# Fitting a nanobody to a Vibrio peptidase domain

How does a binder grip a surface that mixes greasy side chains with amides, hydroxyls and exposed backbone? Covering nonpolar groups releases water, but burying a polar group is costly unless it finds a new partner. This site poses that problem across the strands and loops of our target, a Peptidase S24/S26A/S26B/S26C domain-containing protein from Vibrio.

Target sequence: MNDLEAFAKITNTDLLWIITGQNYTQANWLTPNQSIEICRDNSMTPTFTELTPVIIETIKTEQPIHNGVYCIGVTQGIAFRRLQWDEERQGFWLRCDNLHFEPQFSQAPNVIGKVVGAVMPVL

Starting nanobody: QVQLVESGGGLVQAGGSLRLSCGASGTILTFNAMGWYRQASGKQRELVASINNLGRTNYADSVKGRFTISRDNAKNTVYLQMNSLKPEDTAVYYCKAEDFSGGEIYEYWGQGTQVTVSS

Folding the sequences together gives this model.
């Protein structure tokens, strides 16, 4: 099992503890609608890198989705994408900040939450 | 092979109701999004309603308040309840599903079902 496969099997809680020595899912400084997800690829480089803990604020189904960076549900987990509304097509372009990735279009992306910050470990 | 099969179309008088269903076969995956599109004769296909697997919906302005989209994720099935039908709702209605896997969005389309609203 290579290092990436080993990390893919580790839960977000386990990985946060390994990286930071803290359990951010129970941190007092998060508001009740905030949580932490781990970016598990380089799709958003340079905005945030692989294994960066990312703070998301949950988006309720009735809330509008503005342009910004979001955590979205995918078939086997989550992904981070920059969403841009396309008025003509009535849907969202899903862009990676890493320009080696091509944008994708969805009329109904599975938006879990808006990215409001990232945690950089300091040692 | 993923296949989407629409049902529930037909002929109805203005003011009537129809319920469309679209079921998926050939996969056990829960689609990230499902929706309904329609194409009237001589016109471009247009979005009618969409729903993601978290329950967020979107509707074309022309159908808001009359149509309701819903889904049963366990059955990979999407429904469109169409009330207060008008002759301008006459079209072929297509089911669409999206699967976001491996960094790509894959689209699947049904064959369509005719809805005809008579005056």
């Amino acid at each position: 099992m290579n290092d990436l496969e080993a990390f893919a099997k580790i839960t977000n809680t386990d990985l946060l503890w390994i990286i930071t020595g803290q359990n951010y899912t129970q941190a007092n400084w998060l508001t009740p609608n905030q949580s932490i997800e781990i970016c598990r690829d380089n799709s958003m480089t340079p905005t945030f890198t692989e294994l960066t803990p990312v703070i998301i604020e949950t988006i309720k189904t009735e809330q509008p989705i503005h342009n910004g960076v979001y955590c979205i549900g995918v078939t086997q987990g989550i992904a981070f994408r920059r969403l841009q509304w396309d008025e003509e097509r009535q849907g969202f372009w899903l862009r990676c900040d890493n320009l080696h990735f091509e944008p994708q279009f969805s009329q109904a992306p599975n938006v879990i939450g808006k990215v409001v910050g990232a945690v950089m470990p300091v040692l | 092979q993923v296949q989407l099969v629409e049902s529930g179309g037909g002929l109805v008088q203005a003011g009537g109701s129809l319920r469309l269903s679209c079921g998926a076969s050939g996969t056990i995956l829960t689609f990230n999004a499902m929706g309904w599109y329609r194409q009237a004769s001589g016109k471009q296909r247009e979005l009618v309603a969409s729903i993601n697997n978290l329950g967020r919906t979107n509707y074309a302005d022309s159908v808001k308040g009359r149509f309701t989209i819903s889904r049963d994720n366990a059955k990979n099935t999407v429904y469109l309840q169409m009330n207060s039908l008008k002759p301008e709702d006459t079209a072929v209605y297509y089911c669409k599903a999206e699967d976001f896997s491996g960094g790509e969005i894959y689209e699947y389309w049904g064959q369509g079902t005719q809805v005809t609203v008579s005056s």

The structures, and the effects of every sequence change, are computed rather than measured. Numbering runs sequentially along each chain, without an antibody scheme. Each step makes substitutions in the nanobody and is compared with the template, the best design so far.

## Step 1: L29F and L54Y

Do L29F and L54Y strengthen or weaken the complex? Prediction: They weaken it.

Position 29, in CDR1, makes no lasting contact with either side chain. In CDR2, L54 rests against the target's N110, and the larger tyrosine also reaches I112. That added contact does not explain the decline, and the template stays.

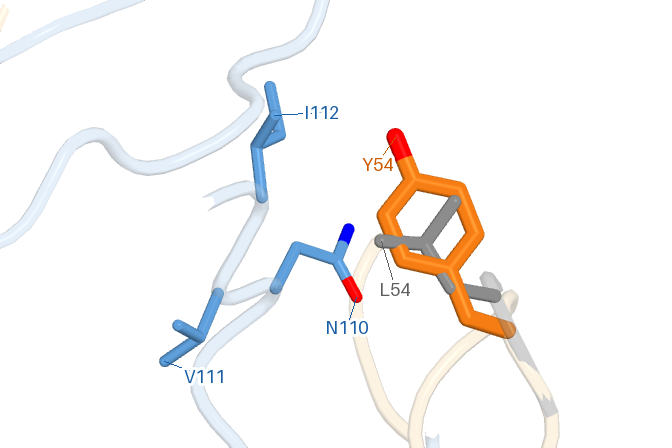
L54Y beside the target's N110, V111 and I112, with the old side chain gray, the new one orange and target residues blue. Here and below, any dashes link polar atoms that lie close in one sampled model; the text follows the consensus of the predictions, so the two can differ.

## Step 2: F100D and G103Y

How do F100D and G103Y affect the thermodynamic favourability of binding? Prediction: It goes up.

In CDR3, D100 gives up phenylalanine's nonpolar contacts with the target's I72, V74 and L94 but keeps the backbone hydrogen bonds to T75. Where G103 only grazed the target, tyrosine hydrogen-bonds to D41 and leans on F101. The nanobody's G102 also gains a backbone bond to the target's R81. These polar links may outweigh the lost packing. Both substitutions enter the template.

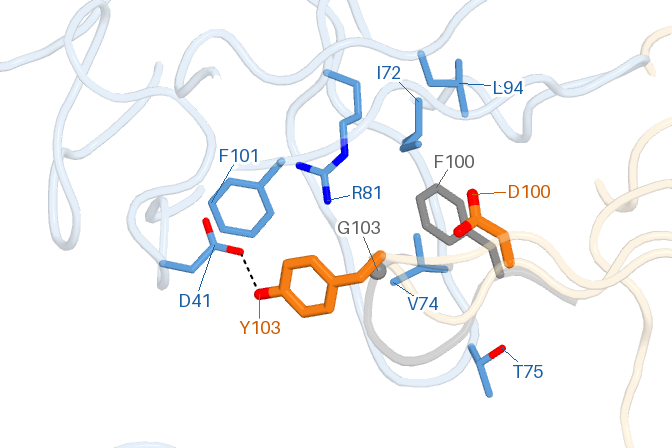
F100D and G103Y with the target's D41, I72, V74, T75, R81, L94 and F101.

## Step 3: S50E and S101R

A basic question: what do S50E and S101R do to affinity? Prediction: They reduce it.

In CDR2, glutamate extends serine's contact with the target's Q107 to A108. Position 101, in CDR3, remains peripheral. Meanwhile, the nanobody's E98 loses its bond to the target's Q107 backbone, and its I105 loses contact with S106. A longer, charged residue at 50 may unsettle this polar stretch. Neither substitution is kept.

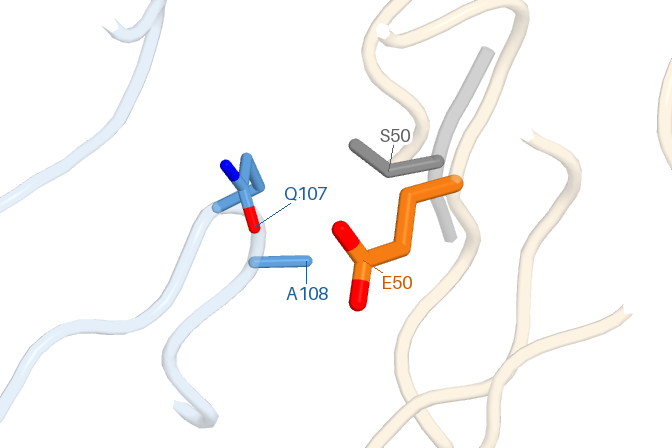
S50E beside the target's Q107 and A108.

## Step 4: G35Q and R56Y

Do G35Q and R56Y strengthen or weaken the complex? Prediction: They weaken it greatly.

No reliable binding arrangement emerges, so we can only reason from the template. There, CDR2's R56 hydrogen-bonds to the backbone of the target's K60, T61 and Q63 and lies against T61 and I65. Tyrosine cannot offer arginine's array of donors. Glutamine also adds bulk at CDR1's G35, near the target's Q107. Either could be responsible, and both are dropped.

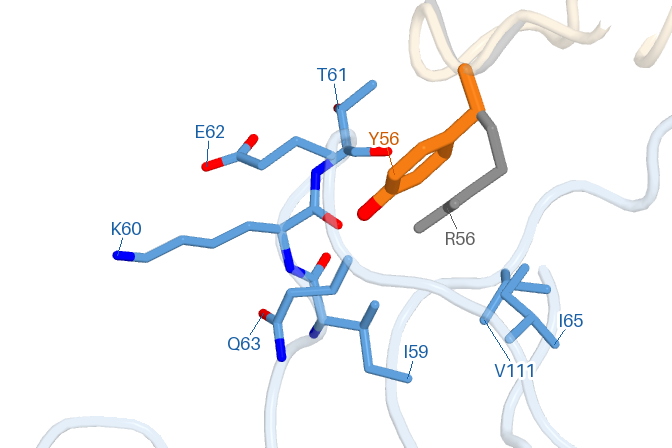
R56Y, laid onto the earlier design's pose, near the target's K60, T61, Q63 and I65.

## Step 5: R56Q and I105L

How does the favourability of binding respond to R56Q and I105L? Prediction: It goes down sharply.

Q56 loses arginine's whole network and bonds instead to the target's V111 backbone. In CDR3, L105 preserves isoleucine's contacts with the target's Q104 and S106. Losing arginine is therefore the likelier cause, which also fits step 4. The template stands.

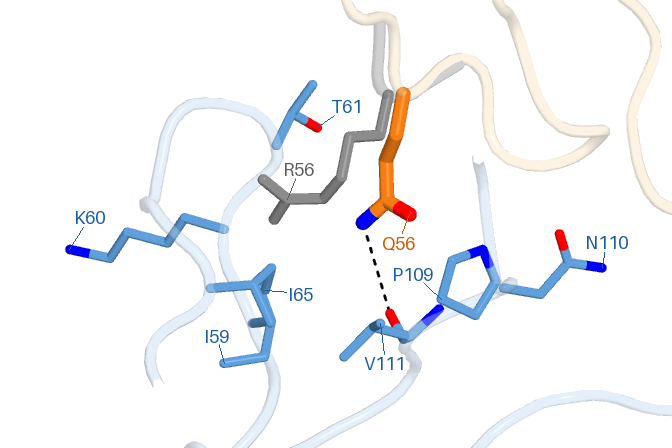
R56Q with the target's K60, T61, I65 and V111.

## Step 6: S50L and I105T

What do S50L and I105T do to affinity? Prediction: They reduce it.

L50 reaches the target's Q107 and A108, as glutamate did, and the nanobody's E98 again loses its bond to the Q107 backbone. This suggests that size matters at 50, whatever the charge. T105 hydrogen-bonds to the target's Q104 but lacks isoleucine's packing against Q104 and S106. Despite some new contacts elsewhere, neither substitution is kept.

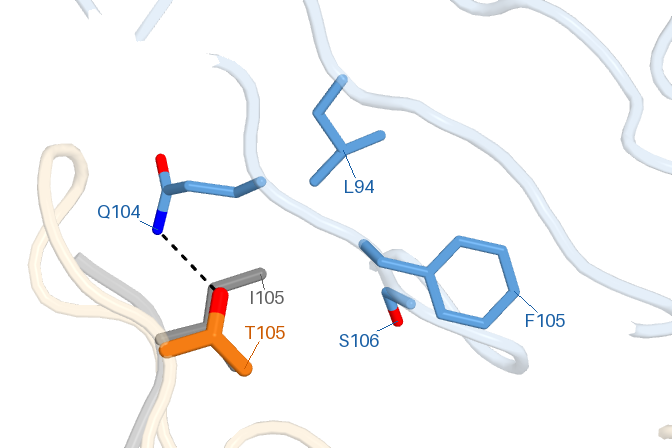
I105T near the target's L94, Q104, F105 and S106.

## Step 7: N53S and L54Y

Do N53S and L54Y strengthen or weaken the complex? Prediction: They strengthen it.

In CDR2, S53 keeps asparagine's hydrogen bond to the target's N110 and adds one through its backbone. Y54 again spans the target's N110 and I112, while the nanobody's S50 gains a bond to the Q107 backbone. The same tyrosine appeared in step 1 with the opposite outcome, so its partner substitution or the surrounding design evidently matters. Both join the template.

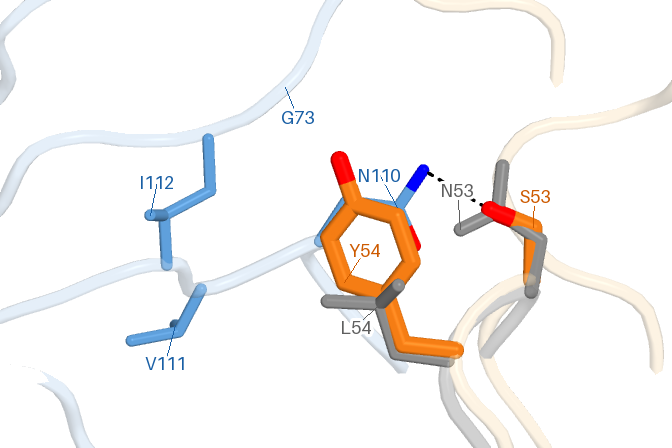
N53S and L54Y beside the target's N110, V111 and I112.

## Step 8: N58D and D99G

How is the favourability of binding affected by N58D and D99G? Prediction: It drops steeply.

CDR2's N58 only brushes the target's W85 and Q90, and aspartate makes no lasting contact. In CDR3, G99 loses aspartate's hydrogen bond to the target's T75. The nanobody's S50 and L47 also lose their contacts with Q107 and Q90, respectively. Glycine may loosen the loop, though the added charge at 58 could contribute. Both are discarded.

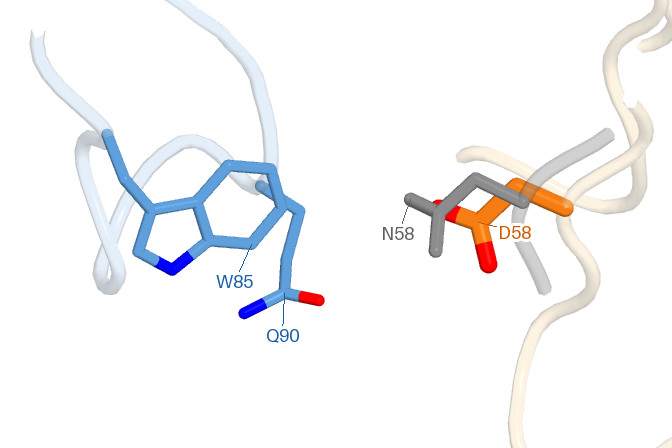
N58D near the target's W85 and Q90.

## Step 9: S50G and D99N

What happens to affinity with S50G and D99N? Prediction: It is greatly reduced.

N99 retains the hydrogen bond to the target's T75. G50, however, loses serine's packing and hydrogen bond at the target's Q107, and the nanobody's E98 no longer rests on that residue. With steps 3 and 6, this suggests that a small hydroxyl suits position 50, although no step changes it alone. The template stays.

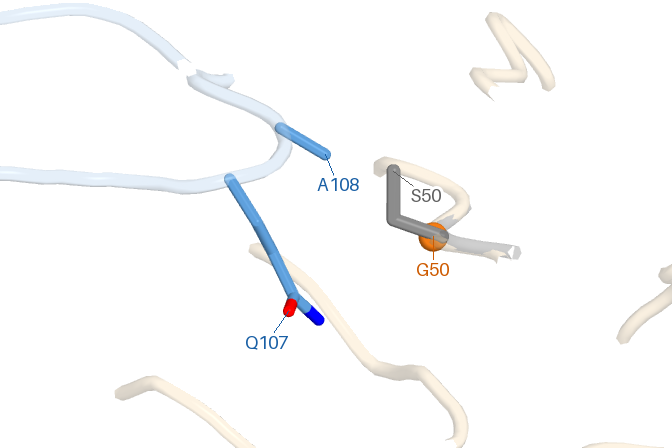
S50G beside the target's Q107 and A108.

## Step 10: M34Y and K96T

Do M34Y and K96T strengthen or weaken the complex? Prediction: They weaken it.

At the base of CDR3, threonine turns lysine's glancing contact with the target's Q107 into a hydrogen bond. CDR1's position 34 stays marginal, so the contacts do not explain the loss. This residue usually faces a nanobody's core, where tyrosine may fit poorly. Neither is carried forward.

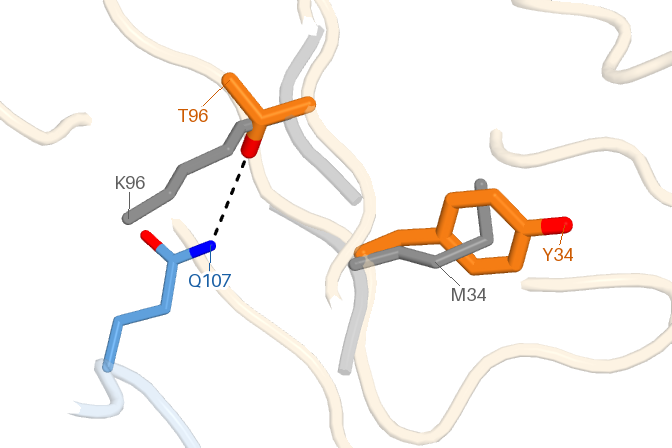
M34Y and K96T near the target's Q107.

## Step 11: D99I and G102R

How do D99I and G102R affect the favourability of binding? Prediction: It goes up.

I99 gives up the hydrogen bond to the target's T75, so that bond appears dispensable here. Also in CDR3, R102 keeps glycine's backbone bond to the target's R81, forms a salt bridge with D41, bonds to the I78 backbone and lies along V74. Arginine's long stem and charged tip suit this mixed patch and plausibly drive the gain. Both enter the template.

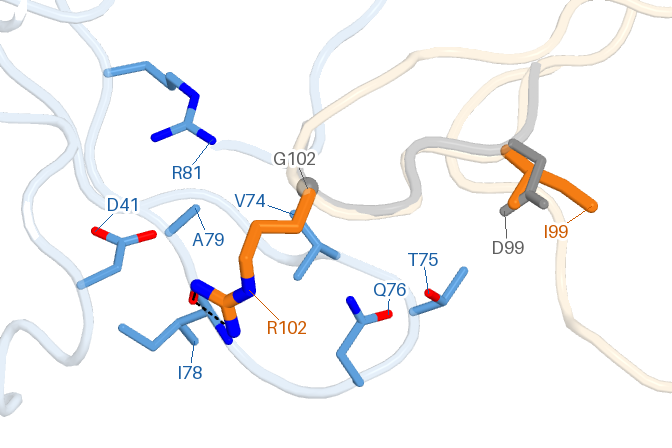
D99I and G102R with the target's D41, V74, T75, I78 and R81.

## Step 12: E98P and S101T

What do E98P and S101T do to affinity? Prediction: They reduce it sharply.

The model finds no convincing placement for this variant. In the template, CDR3's E98 hydrogen-bonds to the target's S106 and the Q107 backbone, whereas S101 hardly meets T75. Proline removes the carboxylate and constrains the backbone, making it the stronger suspect. Both are dropped.

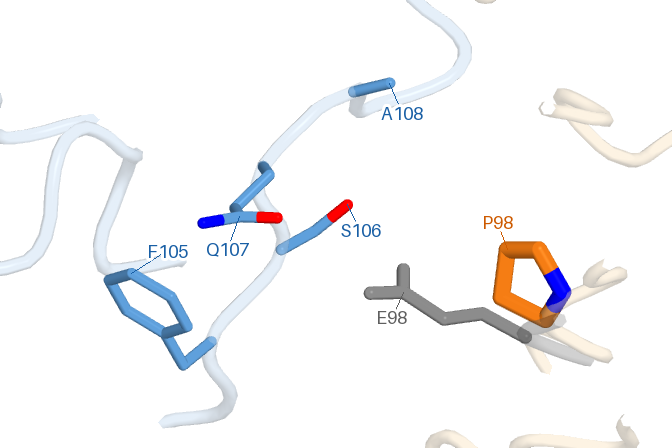
E98P near the target's F105, S106, Q107 and A108.

## Step 13: M34I and I51L

Do M34I and I51L strengthen or weaken the complex? Prediction: They weaken it greatly.

These CDR1 and CDR2 positions go from faint contact to nothing persistent. The nanobody's N32 gains contacts, but its A33 leaves the target's A108, its Y37 loses a bond to Q107, and its L47 leaves Q90. Altered core packing may shift the binding face. The template is unchanged.

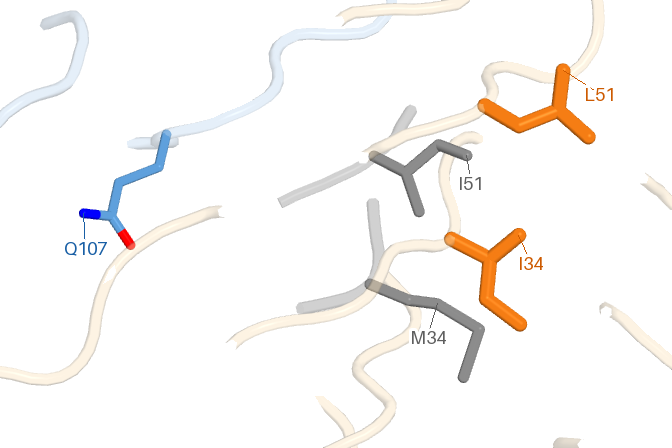
M34I and I51L with the target's Q107.

## Step 14: E98Y and D100Y

How does the favourability of binding respond to E98Y and D100Y? Prediction: It falls a long way.

Y98 trades glutamate's hydrogen bonds for contact with the target's A108. Y100 keeps aspartate's contacts at the target's V74 and T75 and adds others at S106, A108, P109 and N110. Yet the nanobody's A33, L47 and S50 all lose packing, so the rings may displace their neighbours. Neither is kept.

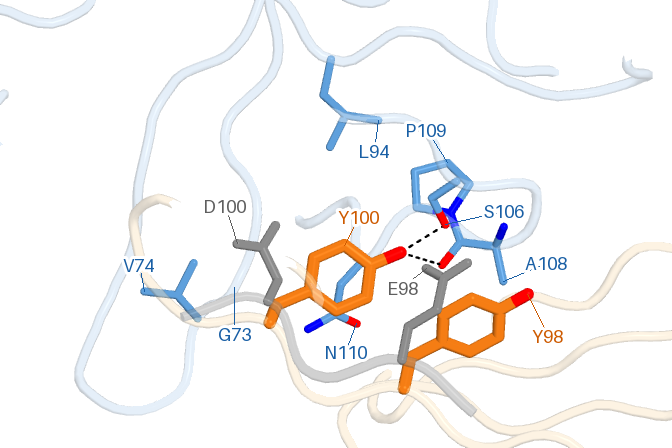
E98Y and D100Y with the target's V74, S106, A108, P109 and N110.

## Step 15: I99D and D100F

What do I99D and D100F do to affinity? Prediction: They reduce it substantially.

Both restore starting residues. F100 regains the target's I72 and L94, but D99 does not recover its bond to T75, and the nanobody's R102 loses contact with V74. Filling that hydrophobic patch may be incompatible with the remodelled loop, though the contacts hardly explain so large a drop. The template stays.

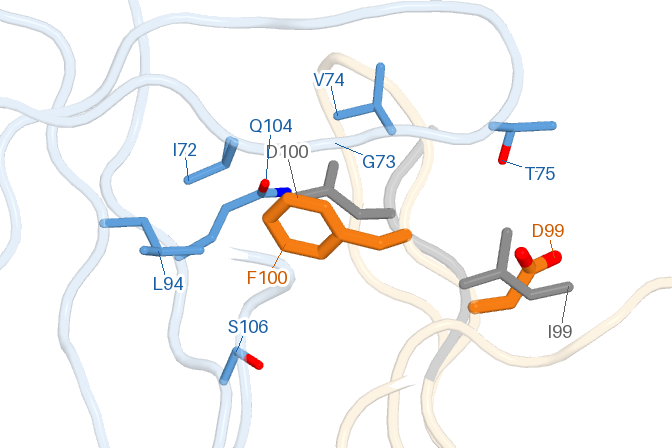
I99D and D100F with the target's I72, V74, T75 and L94.

## Step 16: Y54T and E98T

Do Y54T and E98T strengthen or weaken the complex? Prediction: They weaken it.

T54 cannot match tyrosine's coverage of the target's N110, V111 and I112, while T98 loses glutamate's hold on S106 and Q107. The nanobody's D100 picks up a bond to S106, but both shorter side chains probably leave useful surface unengaged. Neither is kept.

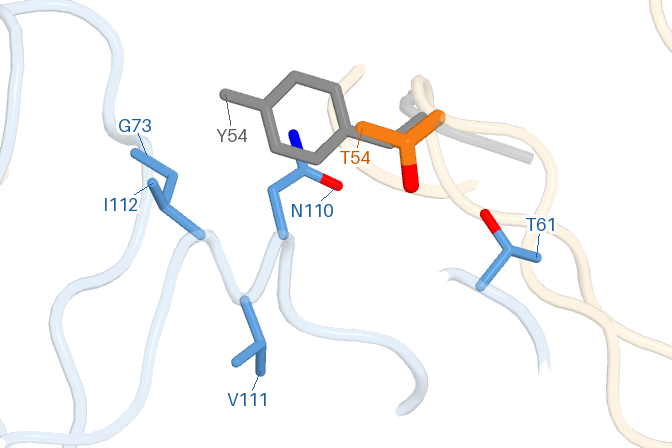
Y54T near the target's T61, N110, V111 and I112.

## What this target wants from a binder

The best design comes from step 11 and carries N53S, L54Y, D99I, F100D, G102R and G103Y. It is predicted to bind far better than the start, with a confidently modelled interface.

Final nanobody: QVQLVESGGGLVQAGGSLRLSCGASGTILTFNAMGWYRQASGKQRELVASINSYGRTNYADSVKGRFTISRDNAKNTVYLQMNSLKPEDTAVYYCKAEIDSRYEIYEYWGQGTQVTVSS

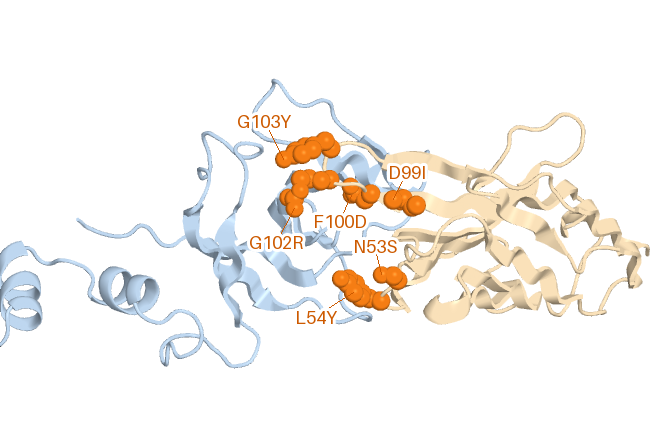
The final complex, with the target pale blue, the nanobody pale orange and side chains that differ from the start as orange spheres.

The predictions favor arginine at nanobody position 56 for the target's backbone around T61, and glutamate at 98 for its S106 and Q107. In CDR3, they favor R102 and Y103 converging on the target's D41, D100 pairing its backbone with T75, and a hydrophobic I105 against Q104 and S106. In CDR2, small hydroxyls at 50 and 53 suit the target's Q107 and N110, while an aromatic at 54 covers N110 through I112. The nanobody's Y37 and N52 support this face throughout the target's Q107 to N110 stretch.

Because substitutions come in pairs, individual credit remains an inference. Still, the predictions argue against replacing the nanobody's R56 or E98, resizing S50, putting glycine at 99 or an aromatic at 100, and disturbing M34 or I51. They favor well-matched polar partners over simply covering more surface.